# Changing a minibinder against a YraN family protein

The target is a YraN family protein from Sneathiella.

Target sequence: MTADQLESKRLHFKKGQRAETVAAFYLRLKGYRIVARQLKTPQGEIDIIAKKGQTLIAVEVKFRPSLEEGLLAVSQLQQQRISRALCNLTAKKSQYSQMDLRHDVIVVRNFKSRPIHVKNAW

Starting binder sequence: EEDEALEVLEALLTIMLNIWEEAKSGGEDDDDDPINLSNFGSREAFFEFFLKAAGDELEYFFELLEDQ

Computed backbone of the complex, before any changes:
């Protein structure tokens, strides 16, 4: 791996973390409580887990120039892994066992426009 | 480090201001979970919420950078 390739990966990682921060902030403005961030499990990784009322959501955050590109970036395999991870979380924690589950995508197009929040994205 | 914090804060402020201007012009969403400024009771309450939310997110952001 060249020095240029390493620096490019580091910058992309930072932009990804910034996009997740923006998405979490946007969810909080909507009244969600953030339950977990970057949850890693044997089933998969979930960017944001949040709750509002009786609904517990797993949110995949994509930093892409458009909604379409953001949605296309979430593969079916990734969707399955996130769904299993969220389900496993509810099995482990009784406080979530009665909640309705939802899978959302938040597409952050840039750091100046409001994010696009797609509910029930799968 | 300080430049990253300013960029994050600028992004959060820009988004908040855009939402505020949309709510002021009467363009509320029909979404199930809209951002409804009337739920805060006042501009001051909304601003206090914003400051706390932005501060919490900045703290989390910097914790992630330090763990690299």
């Amino acid at each position: 791996m060249t020095a240029d390739q390493l620096e490019s990966k580091r910058l992309h990682f930072k932009k990804g973390q910034r996009a997740e921060t923006v998405a979490a902030f946007y969810l909080r403005l909507k009244g969600y409580r953030i339950v977990a961030r970057q949850l890693k499990t044997p089933q998969g990784e979930i960017d944001i887990i949040a709750k509002k009322g009786q609904t517990l959501i797993a949110v995949e955050v994509k930093f892409r120039p458009s909604l379409e590109e953001g949605l296309l970036a979430v593969s079916q395999l990734q969707q399955q892994r996130i769904s299993r991870a969220l389900c496993n979380l509810t099995a482990k924690k009784s406080q979530y066992s009665q909640m309705d589950l939802r899978h959302d995508v938040i597409v952050v197009r840039n750091f100046k426009s409001r994010p696009i929040h797609v509910k029930n994205a799968w | 480090e300080e430049d990253e914090a300013l960029e994050v804060l600028e992004a959060l402020l820009t988004i908040m201001l855009n939402i505020w201007e949309e709510a002021k012009s009467g363009g509320e969403d029909d979404d199930d979970d809209p951002i409804n400024l009337s739920n805060f009771g006042s501009r001051e309450a909304f601003f206090e919420f914003f400051l706390k939310a932005a501060g919490d997110e900045l703290e989390y952001f910097f914790e992630l950078l330090e763990d690299q």

Every structure and binding effect described here is computed, and none is measured.

## Trial 1

Problem: What does Phe61Tyr, which adds a hydroxyl in the binder's third helix, do to the starting design?

Solution: The modelled interface improves. The starting design has no reliable placement on the target, whereas Tyr61 packs against target Gln17. A more polar ring may suit this polar neighbor. The variant becomes the incumbent, the best design so far.

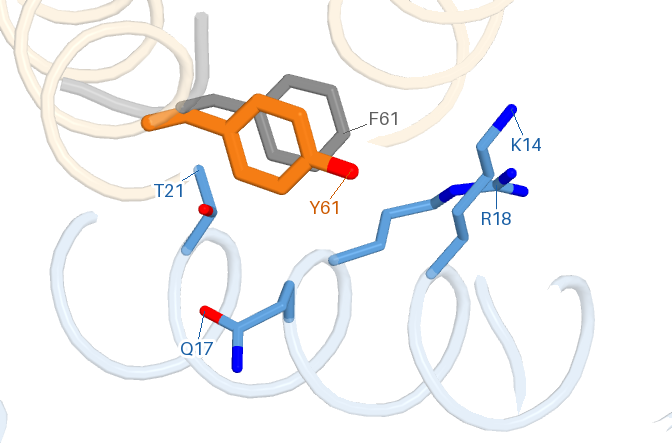
Phe61Tyr near target Gln17 and Arg18, with the old side chain gray, the new one orange and target residues blue. The close-ups each come from a single predicted structure, whose polar contacts are dashed; the description keeps to bonds found in a majority of the models.

## Trial 2

Problem: How does the incumbent respond to Leu12Glu in its first helix?

Solution: Predicted affinity falls sharply. Leu12 rests on target Val22 and Phe25, and with glutamate the binder has no dependable pose. Burying a charge against these nonpolar residues is probably costly, and leucine stays.

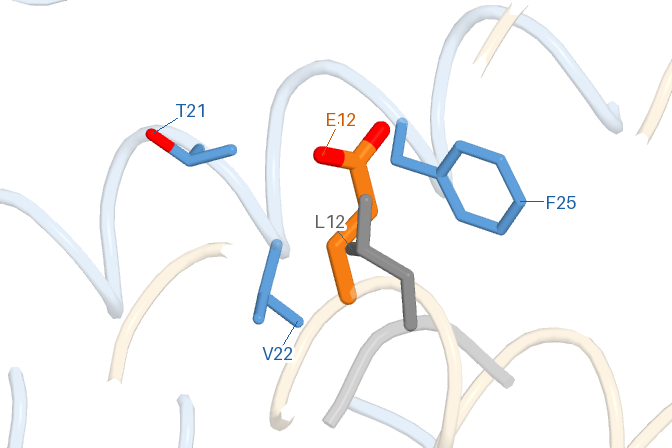
Leu12Glu, laid onto the incumbent's pose, with target Thr21, Val22 and Phe25.

## Trial 3

Problem: What follows from Ile15Arg + Ile35Val + Asp56Gln, in the first helix, a loop and the third helix respectively?

Solution: The modelled interface deteriorates badly, and the set is discarded. In the incumbent, Ile15 packs against target Val22, Phe111 and Lys112, Ile35 touches target Leu29 and Lys30, and Asp56 forms a salt bridge with target Arg28. The variant cannot be placed reliably, and no single change can be blamed.

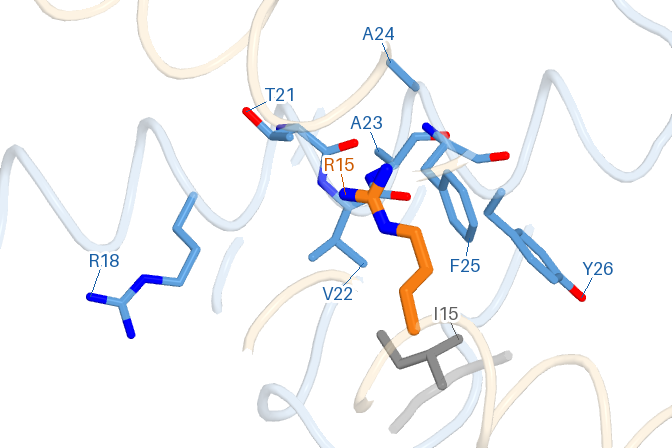
Ile15Arg, laid onto the incumbent's pose, near target Arg18, Val22 and Phe25.

## Trial 4

Problem: What is the effect of Phe50Tyr in the third helix?

Solution: Predicted affinity rises, and the change is carried forward. Both rings pack against target Phe25, so the local contact does not explain the gain. Elsewhere, binder Leu12 reaches target Thr21 and binder Asn36 forms a backbone hydrogen bond with target Leu29, although binder Asp33 loses its salt bridge to target Lys119.

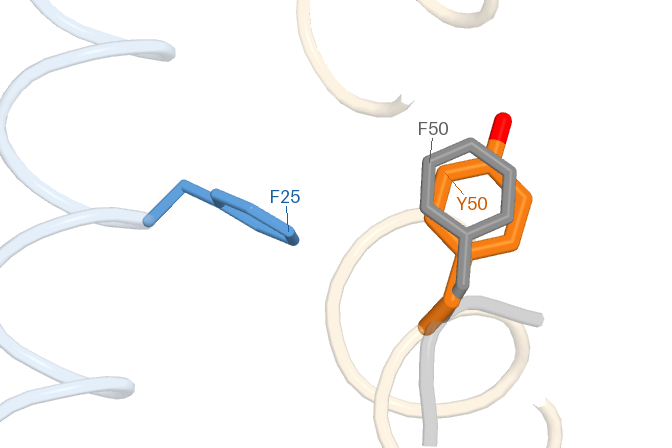
Phe50Tyr beside target Phe25.

## Trial 5

Problem: What happens when Glu22Lys reverses a charge in the first helix?

Solution: There is a large fall in predicted affinity. Glu22 forms a salt bridge with target Arg114, while lysine puts a positive charge beside it, likely turning attraction into repulsion. Binder Ile15 also trades target Phe111 and Lys112 for Phe25 and Pro115. Glutamate stays.

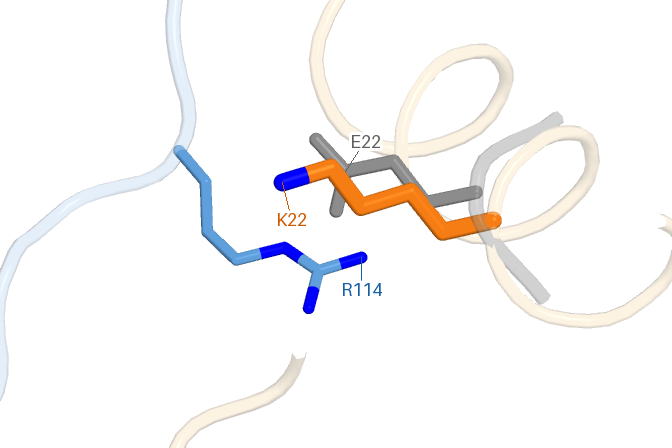
Glu22Lys beside target Arg114.

## Trial 6

Problem: How does Ala53Phe, an enlargement in the third helix, fare?

Solution: It makes the modelled interface deteriorate severely and is dropped. Ala53 lies against target Phe25 with only a methyl group, and the variant has no convincing pose. There is probably too little room for a second ring.

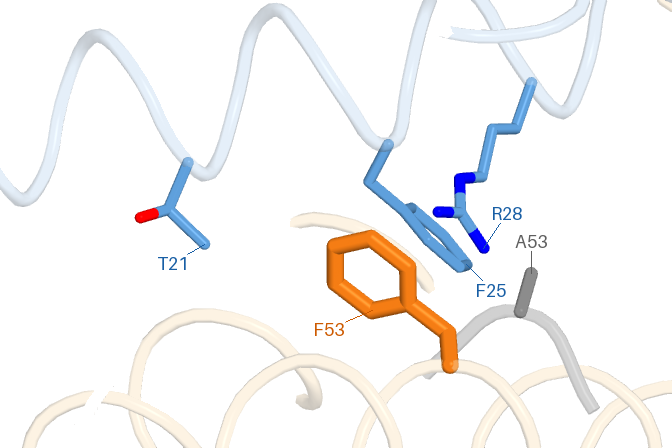
Ala53Phe with target Thr21, Phe25 and Arg28.

## Trial 7

Problem: What comes of Glu22Met + Phe49Tyr + Tyr61Phe, spanning the first and third helices?

Solution: Predicted affinity falls steeply, so the incumbent stands. The set removes the charge that pairs with target Arg114, adds a hydroxyl to the ring lying on target Phe25, Arg28 and Leu29, and undoes the first trial's change beside target Gln17. Any of these could contribute to leaving the binder's placement uncertain.

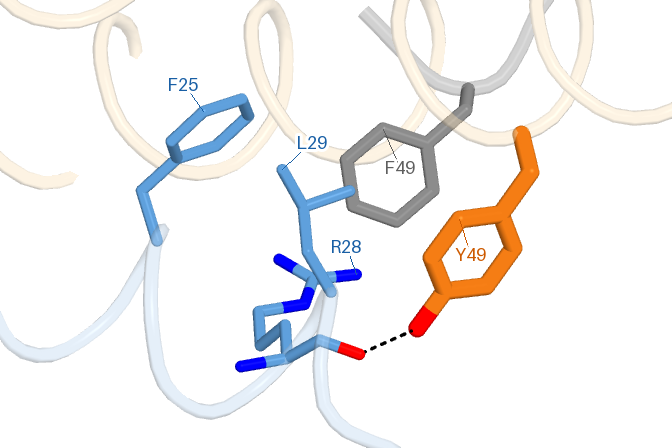
Phe49Tyr with target Phe25, Arg28 and Leu29.

## Trial 8

Problem: What does Ile15Ser do on its own in the first helix?

Solution: The modelled interface deteriorates greatly, and isoleucine stays. Ile15 packs against target Val22, Phe111 and Lys112, but the serine variant finds no trustworthy pose. A small polar side chain probably cannot supply the nonpolar surface this site needs.

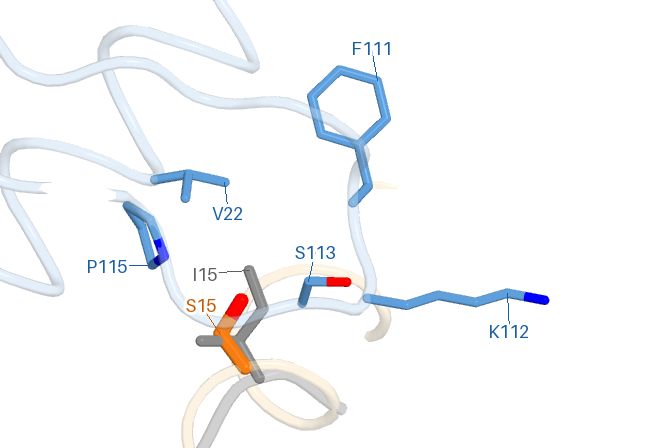
Ile15Ser, laid onto the incumbent's pose, near target Val22, Phe111 and Lys112.

## Trial 9

Problem: How does Leu64Met, late in the third helix, compare with the incumbent?

Solution: Predicted affinity falls a long way, and the change is dropped. Leu64 packs against target Gln38, whereas methionine only grazes target Phe13, Gln17 and Gln38. Branched leucine may sit more firmly than flexible methionine. Amid other rearrangements, the binder's loop loses its salt bridge to target Lys52 and its backbone hydrogen bond to target Leu29.

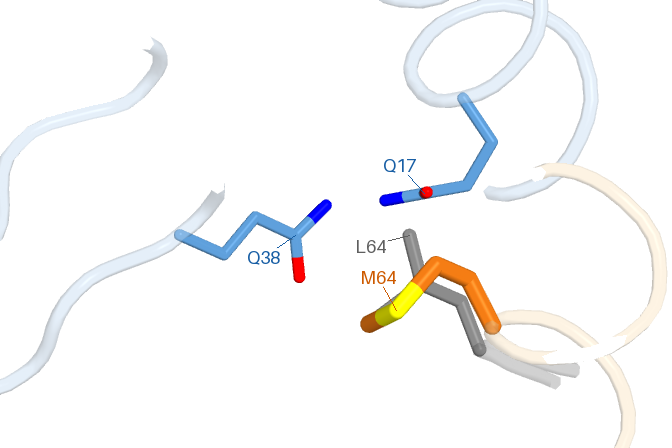
Leu64Met with target Gln17 and Gln38.

## Trial 10

Problem: What results when Asp33Glu lengthens an acidic side chain in the loop after the first helix?

Solution: The modelled interface deteriorates, and aspartate stays. Glutamate keeps the hydrogen bond to target Tyr32 and the salt bridge to Lys52, and even adds a bridge to Lys119 and packing on Lys30. However, binder Asn36 loses its backbone hydrogen bond with target Leu29. The longer side chain may disturb the loop's fit.

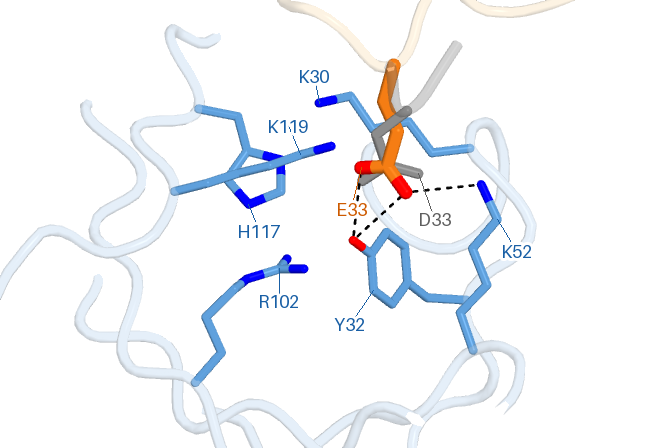
Asp33Glu near target Lys30, Tyr32, Lys52 and Lys119.

## Trial 11

Problem: What does Tyr60Gln, which replaces a ring in the third helix, bring about?

Solution: Predicted affinity rises, giving a new incumbent. Tyr60 packs against target Arg37 and hydrogen bonds to its backbone, while glutamine keeps only the packing. Meanwhile binder Glu57 moves from target Thr21 onto Ala24, Phe25 and Arg28. The slimmer residue may let the helix settle in a way that outweighs the lost bond.

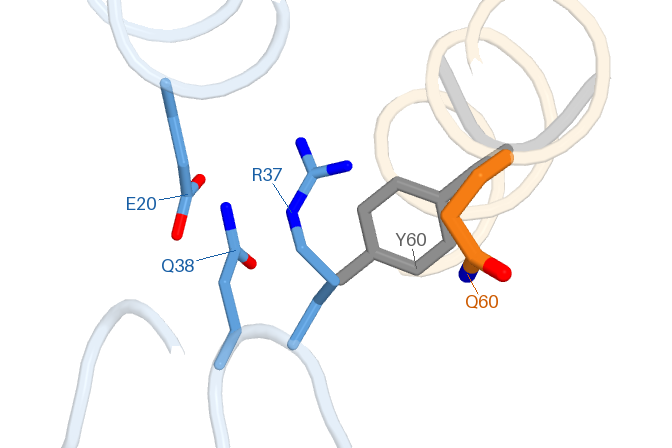
Tyr60Gln with target Glu20, Arg37 and Gln38.

## Trial 12

Problem: What is the result of Ala53Ile in the third helix?

Solution: Predicted affinity falls, so alanine stays. Isoleucine keeps alanine's contact with target Phe25 and adds Arg28, but binder Phe49 loses its packing on both. Together with Ala53Phe, this suggests that extra bulk here crowds a shared patch.

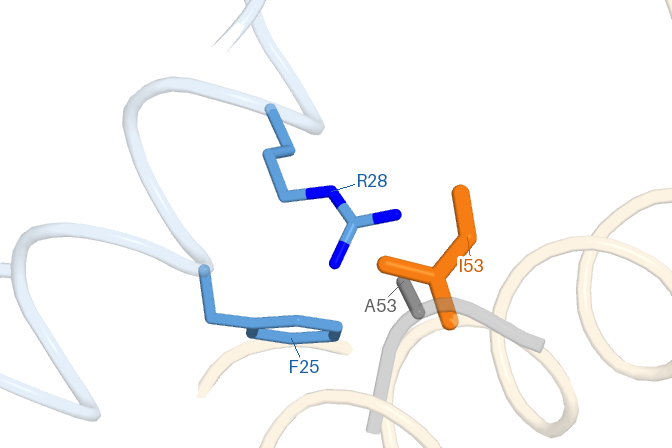
Ala53Ile with target Phe25 and Arg28.

## Trial 13

Problem: What happens when Ala11Asp introduces a charge into the first helix?

Solution: The modelled interface deteriorates markedly, and the incumbent is kept. Aspartate retains alanine's contact with target Phe111 and gains a salt bridge to Arg18. Yet binder Met16 and Asn36 lose their contacts with target Leu29, and binder Phe49 leaves target Phe25. In this setting, the new bridge may come at the expense of the wider fit.

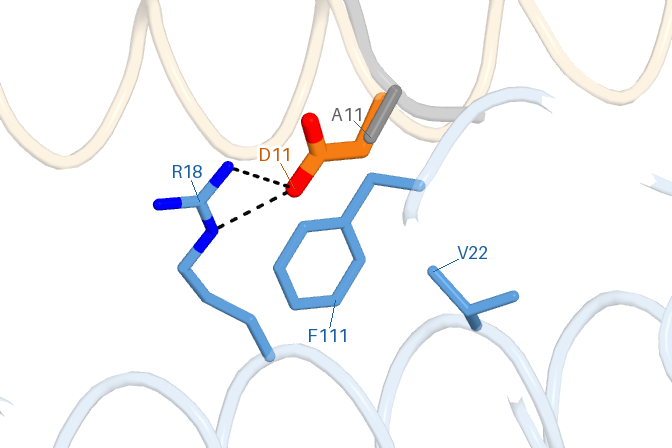
Ala11Asp with target Arg18, Val22 and Phe111.

## Trial 14

Problem: How does the first helix respond to Asn18Asp?

Solution: A steep fall in predicted affinity rules it out. Asn18 hydrogen bonds to the backbone of target Lys112, while aspartate instead pairs with target Arg114. Binder Ile15 also slips off target Phe111 and Lys112. Asparagine's amide can donate a hydrogen bond, unlike a carboxylate, and may help hold the helix against this target loop.

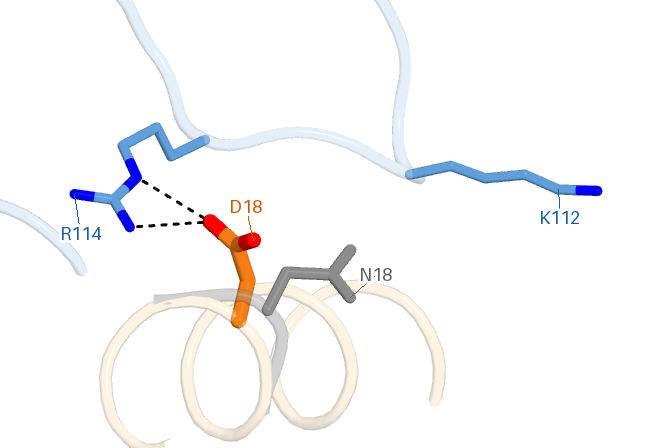
Asn18Asp with target Lys112 and Arg114.

## Trial 15

Problem: What does Val8Ile + Ala11Asp + Ile15Val do along one face of the first helix?

Solution: The modelled interface improves, and all three changes are carried forward. Ile8 packs against target Arg18, which valine only brushed. Asp11 stays on target Phe111 and forms salt bridges with both Arg18 and Lys112. Val15 keeps target Lys112 but gives up Val22 and Phe111.

Since Ala11Asp alone was unfavorable, its effect appears to depend on its neighbors. The smaller residue at 15 may make room for the second bridge, but no variant separates the contributions.

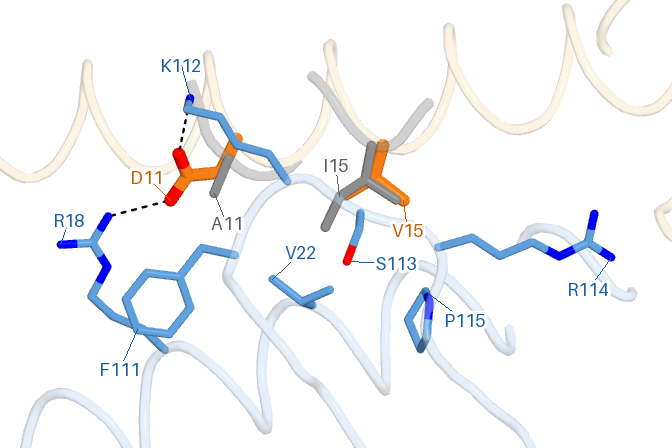
Ile15Val and Ala11Asp near target Arg18, Val22, Phe111 and Lys112.

## Trial 16

Problem: What follows when Ala54Leu enlarges a side chain in the third helix?

Solution: Predicted affinity falls heavily, and alanine stays. Ala54 just skims target Phe25, and leucine makes no lasting target contact. The binder shifts, losing Leu12's packing on target Phe25, Met16's on target Leu29 and Asp11's bridge to target Lys112. The added bulk may disturb how the helices sit together.

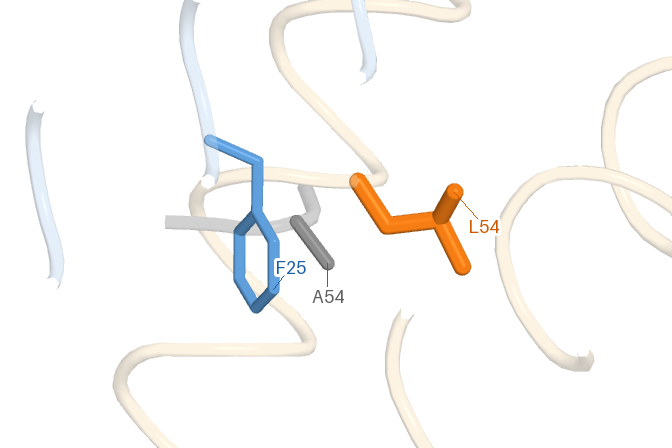
Ala54Leu near target Phe25.

## Trial 17

Problem: How does Leu12Phe, an aromatic replacement in the first helix, fare?

Solution: The modelled interface deteriorates substantially, so leucine is retained. Phenylalanine keeps target Phe25 but exchanges Val22 for Thr21, and binder Asp11 and Val15 both lose hold of target Lys112. Taken with Leu12Glu, this suggests that the site needs leucine's shape as well as its nonpolar character.

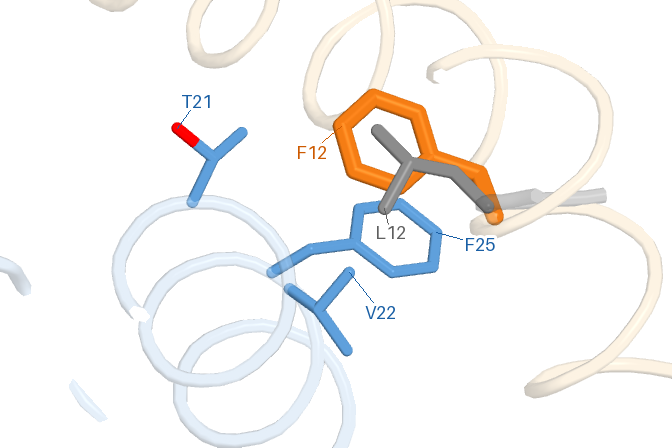
Leu12Phe with target Thr21, Val22 and Phe25.

## What the target wants from a binder

The best design comes from trial 15 and carries Val8Ile + Ala11Asp + Ile15Val + Phe50Tyr + Tyr60Gln + Phe61Tyr. Its modelled interface is confidently placed and greatly improved over the start.

Final binder sequence: EEDEALEILEDLLTVMLNIWEEAKSGGEDDDDDPINLSNFGSREAFFEFYLKAAGDELEQYFELLEDQ

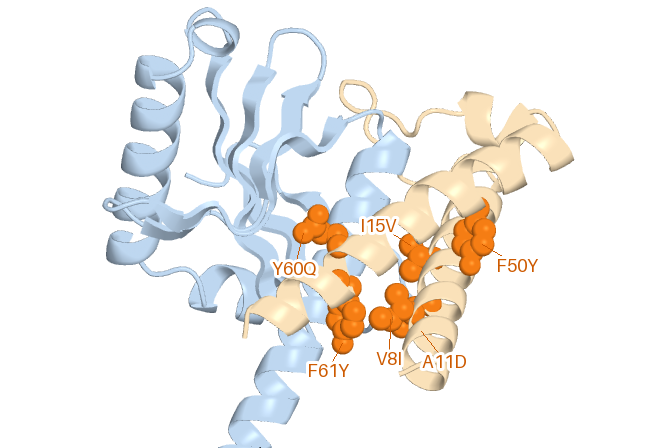
The final complex, with the target pale blue, the binder pale orange and side chains that differ from the start as orange spheres.

The predictions favor closely fitted nonpolar side chains over target Val22, Phe25, Tyr26 and Leu29, supplied by binder Leu12, Met16, Ile19, Ile35, Phe40, Phe49 and Ala53. Binder positions 53 and 54 do best small, and position 15 suits a branched nonpolar residue.

Around this core, they favor acids facing the target's positive charges: binder Glu22 at Arg114, Asp33 at Lys52, and Asp56 and Glu57 at Arg28. Binder Asp11 pairs with target Arg18 and Lys112, but is favored only in the company of Ile8 and Val15. Binder Asn18 and Asn36 add hydrogen bonds to the target's backbone.

In the third helix, the preferred residues are Gln60 at target Arg37, Tyr61 at target Gln17 and Leu64 at target Gln38. Tyrosine is also preferred at binder position 50, though it has no steady target contact in the final model.

The predictions argue against a charge or ring at binder position 12, a positive charge facing target Arg114, added bulk near target Phe25, and new salt bridges that cost existing packing or backbone hydrogen bonds.